User: Here is a 65-residue minibinder and its target, the catalytic subunit of molybdopterin synthase from Pseudomonadota.

Target: MTRVSVQQSDFDPGAELAALTDGRTDIGAAVSFVGLVRDIHGGDTVSALTLDHYPGMTERELEKIADEAGHRWKLDGIRIVHRFGRMEPGERIVLVIALSAHRRDAFEACDFVMDFLKTRAPFWKREETQNGEKWVSAKASDDADADRWNS

Starting binder: EKKFKFKLVKKGEDYVVEVLIDGQPMIVFISEDKKEAERAEKLLKSHDFDSFEELKRKVEELFKQ

Co-folded model of the target and the binder:
């Protein structure tokens, strides 16, 4: 099973978790994060989110993030699934699953991966709103969240 | 004046080339190798792109090399 998938198609978080844990008795914790498209952002009504990316570079950066998580914590597995293309409110964007013997490692690794995804993965984000299409980038608070792991 | 403006920033151990689109910084290149990122920035700054699609295609070429 690959750790990283960058794909246009939707994914099933329950099936992903089941595939990672099936037949295993050594995993004590599984933590998953699912990012979803919201219908509101910054006072605007959002009708769609479109993500574009750089094939090759995106996957390399996600693998790098997964490698770093495995260096920082003793993990029994990590899975990152990230969508691209046009998505409507309520659709799934991203799945991160971290597996470990202990819940703290699983929680921290999942949180770490998301903090770095938001600031290092080269996704270009556009929102369709009632006022037209606009570009959306990472916020300063997202950079601060990622920086807390560098001390 | 050029339609796309680029800058190089450091984020932790990563060197990130960003483009400003409508005041929003977007990542176009990222590497832990400073010289690689500097070369990417310099090459992107040397081009005058007419569209987002043209910029994206050039970035994809840089990564494949």
């Amino acid at each position: 099973m690959t750790r990283v998938s960058v794909q246009q198609s939707d994914f099933d978080p329950g099936a992903e978790l089941a595939a990672l844990t099936d037949g295993r008795t050594d995993i004590g914790a599984a933590v998953s994060f699912v990012g979803l498209v919201r219908d509101i952002h910054g006072g605007d009504t959002v009708s769609a989110l479109t993500l574009d990316h750089y094939p090759g570079m995106t996957e390399r950066e996600l693998e790098k993030i997964a490698d770093e998580a495995g260096h920082r914590w003793k993990l029994d597995g990590i899975r990152i699934v990230h969508r691209f293309g046009r998505m409507e409110p309520g659709e799934r964007i991203v799945l991160v699953i971290a597996l470990s013997a202990h819940r703290r490692d699983a929680f921290e690794a999942c949180d770490f991966v998301m903090d770095f995804l938001k600031t290092r993965a080269p996704f270009w984000k556009r929102e369709e709103t009632q006022n037209g299409e606009k570009w959306v980038s990472a916020k300063a608070s997202d950079d601060a969240d990622a920086d807390r792991w560098n001390s | 004046e050029k339609k796309f403006k680029f800058k190089l920033v450091k984020k932790g151990e990563d060197y990130v080339v960003e483009v400003l689109i409508d005041g929003q910084p977007m990542i176009v290149f990222i590497s832990e190798d400073k010289k690689e990122a500097e070369r990417a920035e310099k090459l992107l700054k040397s081009h005058d792109f007419d569209s987002f699609e043209e910029l994206k295609r050039k970035v994809e070429e840089l990564f494949k090399q």

How does the binder sit?

Expert: Every structure and binding effect here is computed, not measured. The binder's third strand runs along the target, making backbone hydrogen bonds to target R60 and W124. Binder V19, I21, M26, V28, F52 and L55 gather around target W124, while the binder's second helix covers the target's stretch from D52 to R60. Salt bridges flank these nonpolar contacts.

User: What is your verdict on F63Y?

Expert: Unfavourable; predicted binding goes down. Binder F63, in the second helix, rests against target G56, M57 and R60, and the tyrosine variant has no reliable docked position. The added hydroxyl may fit poorly there.

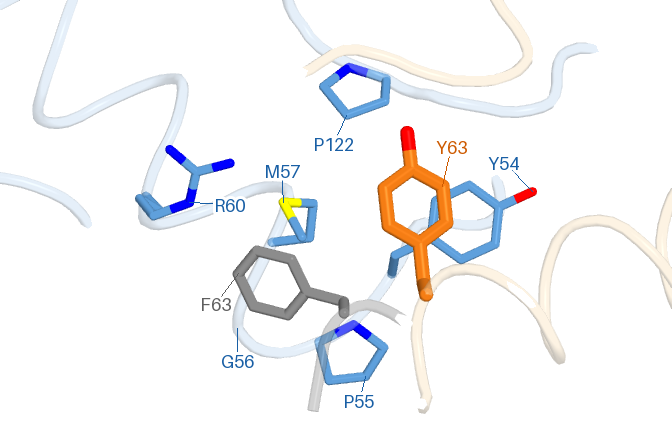
F63Y near target G56, M57 and R60, with the old side chain gray, the new one orange and target residues blue. Here and below, any dashes link polar atoms that lie close in one sampled model; the text counts only contacts that most of the models share.

User: Imagine changing only K11S. How does affinity compare?

Expert: Predicted affinity is lower. Binder K11, in the first strand, lies against target R120, makes a backbone hydrogen bond to it and forms a salt bridge with target D143. With serine, the placement becomes uncertain, plausibly because it has neither lysine's reach nor its charge.

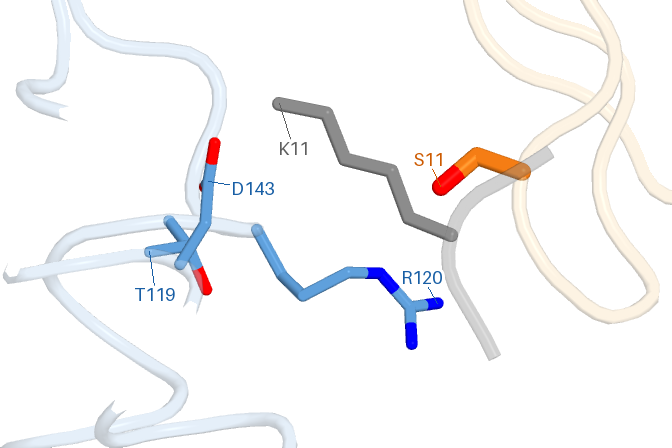
K11S beside target T119, R120 and D143.

User: Does Q24I make a better binder?

Expert: No, it is predicted to be poorer. Binder Q24, in the third strand, touches target W135 and hydrogen-bonds to target S137. Isoleucine's side chain cannot make that bond, and no dependable pose emerges.

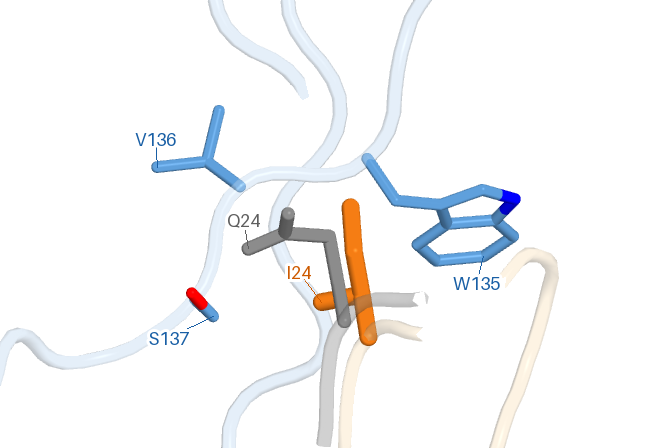
Q24I beside target W135, V136 and S137.

User: Does E60D disrupt association?

Expert: Yes, modelled association suffers. Binder E60, in the second helix, only grazes target H53, Y54 and P55, yet the shorter aspartate leaves the docking uncertain. Such faint contacts do not explain the loss, though aspartate is generally less suited to helices.

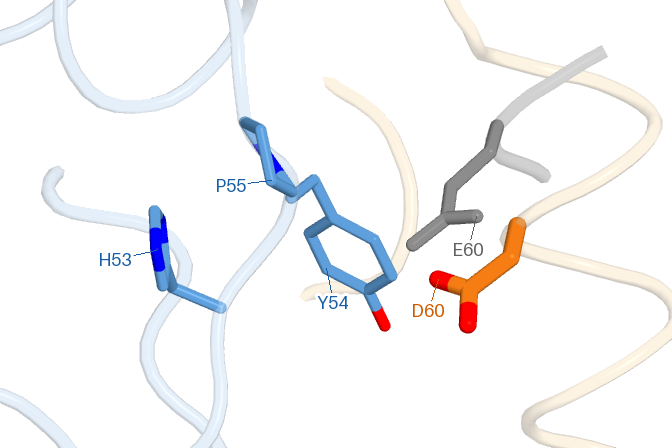
E60D near target H53, Y54 and P55.

User: Does V59M weaken the interaction?

Expert: No, the predicted interaction is essentially unaffected. Valine and methionine both lean on target Y54 from the binder's second helix, so the extra length seems to add nothing. The starting design remains the running best.

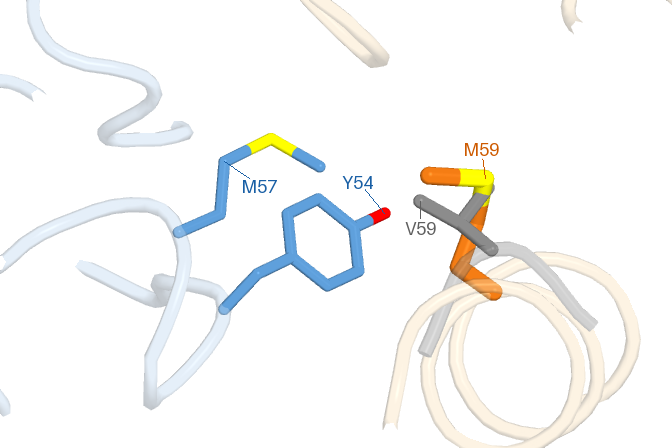
V59M beside target Y54 and M57.

User: Does binding survive V28A intact?

Expert: Yes, and it is predicted to improve. Binder V28, in the third strand, presses on target W124, whereas alanine only brushes target Y54, M57 and W124. Elsewhere, binder D22 gains contact with target W135. A smaller side chain may let the surfaces settle together more comfortably. V28A is carried into the running best.

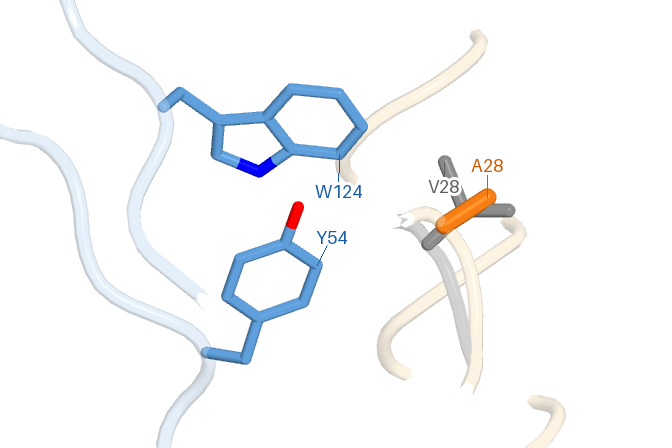
V28A near target Y54 and W124.

User: What verdict would you give I27Q?

Expert: Very unfavourable; predicted binding drops sharply. Binder I27, in the third strand, sits against target R120 and P122, with its backbone hydrogen-bonded to target Y54. The glutamine variant cannot be placed with confidence. A polar, unbranched side chain probably matches this spot badly.

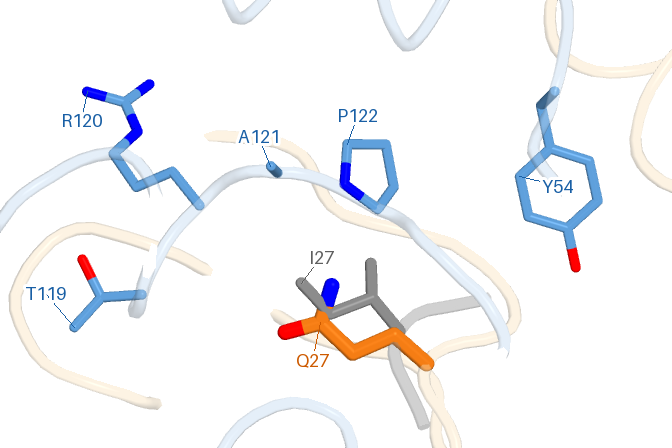
I27Q among target Y54, R120 and P122.

User: Suppose the only difference from the running best is F29T. What happens to affinity?

Expert: Computed affinity is far lower. Binder F29, also in the third strand, lies against target M57, which threonine hardly reaches. Aromatic rings pair well with methionine, and losing that broad nonpolar contact is the likely cost.

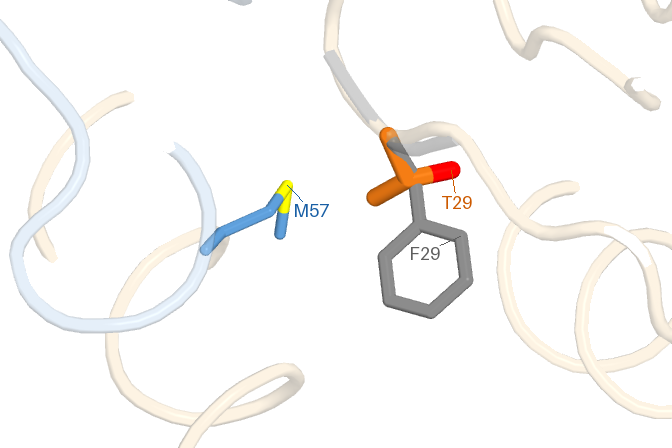
F29T beside target M57.

User: Is the E32V variant better than the running best?

Expert: No, it is predicted to bind far more poorly. From a binder loop, E32 lies alongside target K64 and forms a salt bridge with it. Valine leaves no trustworthy pose, suggesting that the charge pairing matters.

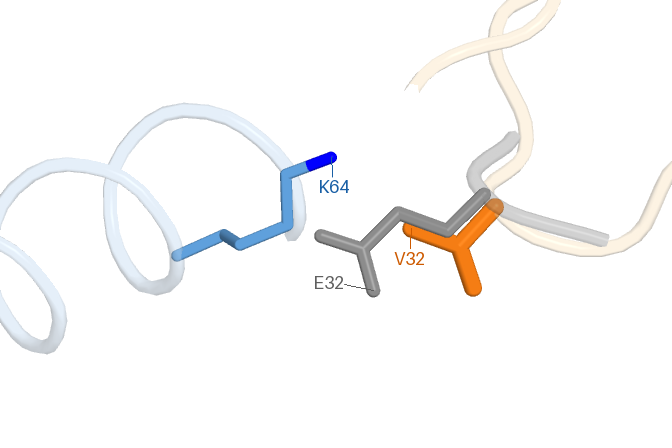
E32V near target K64, with the variant laid onto the earlier design's pose.

User: With A28 in place, does Q24I disrupt association?

Expert: Yes, predicted association is weaker again. This time there is a usable pose: isoleucine touches target W135 and S137, but glutamine's hydrogen bond to S137 is gone. Nonpolar contact apparently does not make up for it.

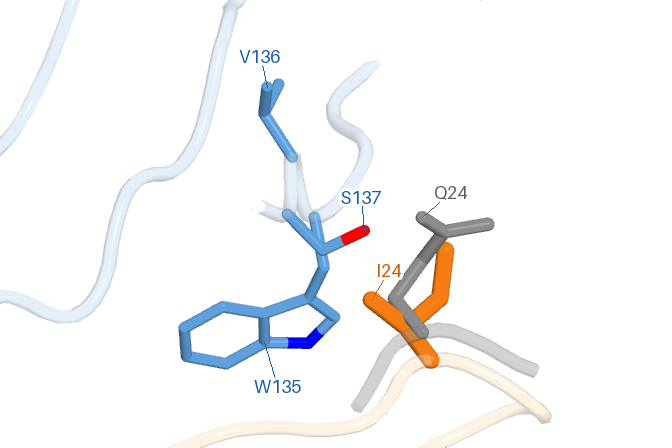
Q24I in the A28 background, beside target W135, V136 and S137.

User: Does L62I weaken the interaction?

Expert: No, the modelled interaction tightens. Neither residue at this position in the binder's second helix keeps steady contact with the target, and binder Q24 even loses its packing against target W135. The contacts do not explain the gain. L62I joins V28A in the running best.

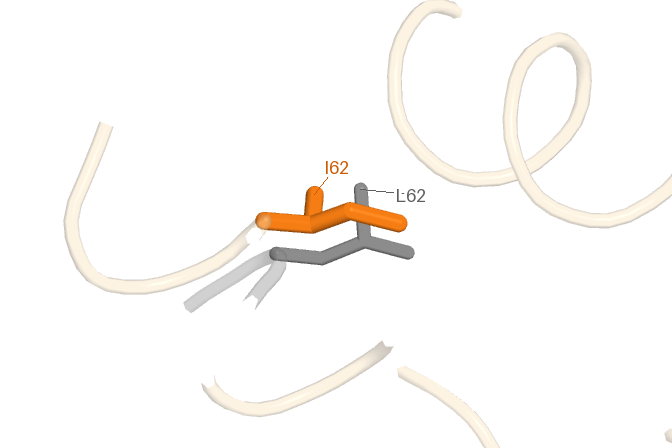
L62I, with no target residue close enough to be drawn.

User: Does binding come through A28S intact?

Expert: No, it is predicted to weaken greatly. Binder A28 only skims target Y54, M57 and W124, yet serine leaves the complex without a convincing arrangement. Its hydroxyl may lack a hydrogen-bond partner in these largely nonpolar surroundings.

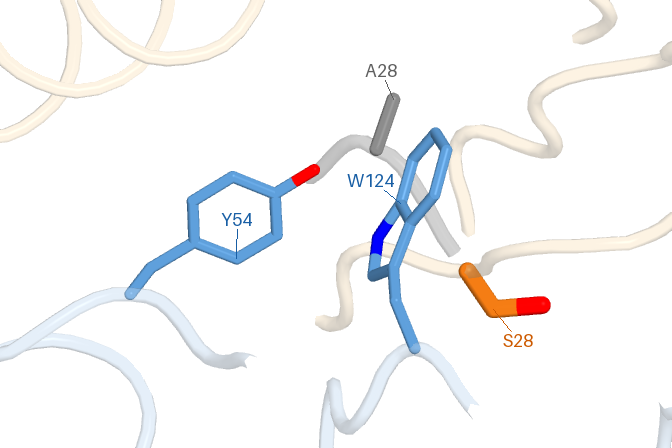
A28S near target Y54 and W124, with the variant laid onto the earlier design's pose.

User: What is your verdict on I27L?

Expert: Strongly unfavourable; predicted binding falls a long way. Leucine keeps the contacts with target R120 and P122 and the backbone hydrogen bond to target W124. However, the backbone bond to target Y54 disappears, and binder K11 no longer rests on R120. Since glutamine also fares badly, isoleucine's strand-friendly branching near the backbone may matter, beyond its nonpolar character.

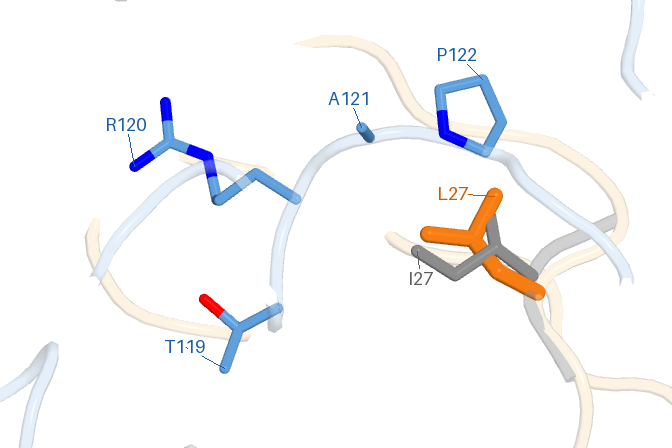
I27L beside target R120, A121 and P122.

User: Picture the running best with just F63T. How does affinity compare?

Expert: Expected affinity is much lower. Binder F63 spans target G56, M57 and R60, while threonine reaches only M57. Binder F52 also loses contact with target D52, and binder K56 with target Y54, although binder Q24 regains target W135. Taken with the tyrosine result, this suggests the site prefers a large ring with no polar tip.

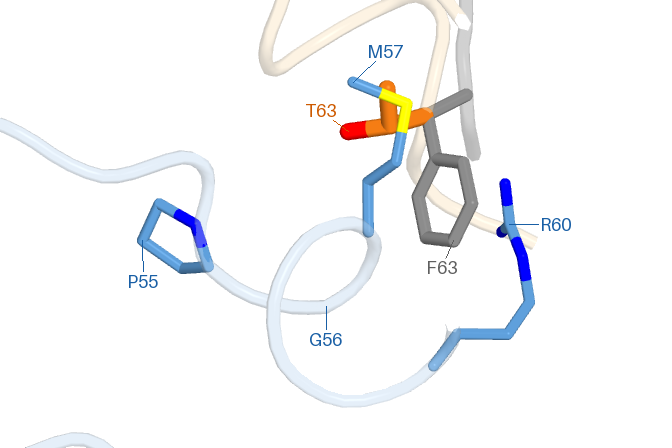
F63T near target G56, M57 and R60.

User: Does E60I give a better binder?

Expert: Yes, it is predicted to be better. Binder E60 scarcely meets target P55, whereas isoleucine nestles against both Y54 and P55. That added nonpolar contact, which aspartate is poorly suited to supply, probably outweighs a new approach between the like charges of binder E53 and target D52. The running best now carries V28A, L62I and E60I.

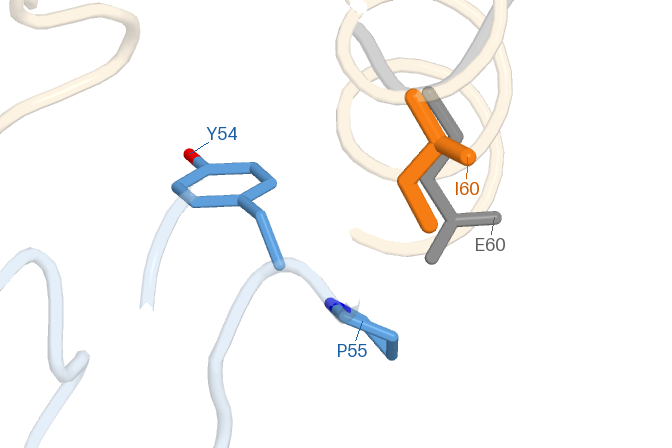
E60I beside target Y54 and P55.

User: Does A28M disrupt association?

Expert: Yes, severely, according to the prediction. Binder A28 lightly touches target Y54 and M57, while methionine reaches target W124, and binder V19 and I21 lose their hold on that ring. The second helix's contacts change too: binder F52 trades target D52 for W135, and binder K56 meets target W124 and nears the like-charged target R126. The bulk seems to displace useful packing, which fits alanine doing better than valine.

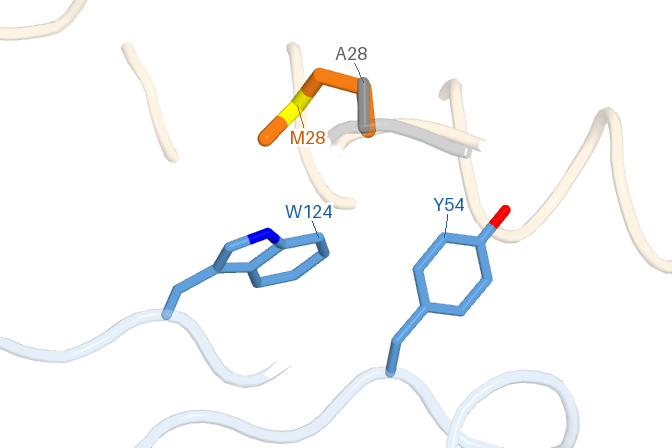
A28M near target Y54 and W124.

User: Which design is best overall?

Expert: The one combining V28A, E60I and L62I. It is predicted to bind far better than the start, and its modelled interface is confident.

Final binder: EKKFKFKLVKKGEDYVVEVLIDGQPMIAFISEDKKEAERAEKLLKSHDFDSFEELKRKVIEIFKQ

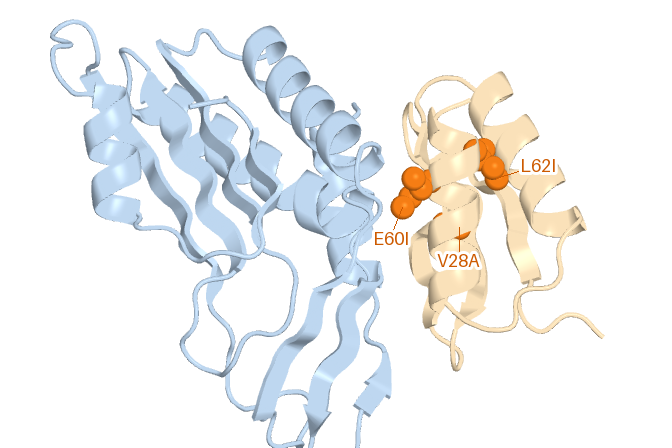
The final complex, with the target pale blue, the binder pale orange and side chains that differ from the start as orange spheres.

User: What does this target want from a binder?

Expert: The predictions favour a closely fitted third strand: isoleucine at binder position 27 against target R120 and P122, a small nonpolar alanine at 28, and phenylalanine at 29 against target M57. Binder V19, I21, M26, F52 and L55 surround target W124, though none is tested by a swap.

In the binder's second helix, they favour phenylalanine at 63 over target G56, M57 and R60, and isoleucine at 60 on target Y54 and P55. Valine or methionine serves at 59, and isoleucine is preferred at 62 for reasons the contacts do not show. Among polar contacts, they favour keeping binder K11 with target D143, binder E32 with target K64, and binder Q24 with target S137.

They disfavour removing those polar partners, shrinking F29 or F63, putting aspartate at 60, and adding bulk or a hydroxyl at 28. Even look-alike swaps such as I27L and F63Y lower predicted binding, so shape appears to count as much as general chemistry.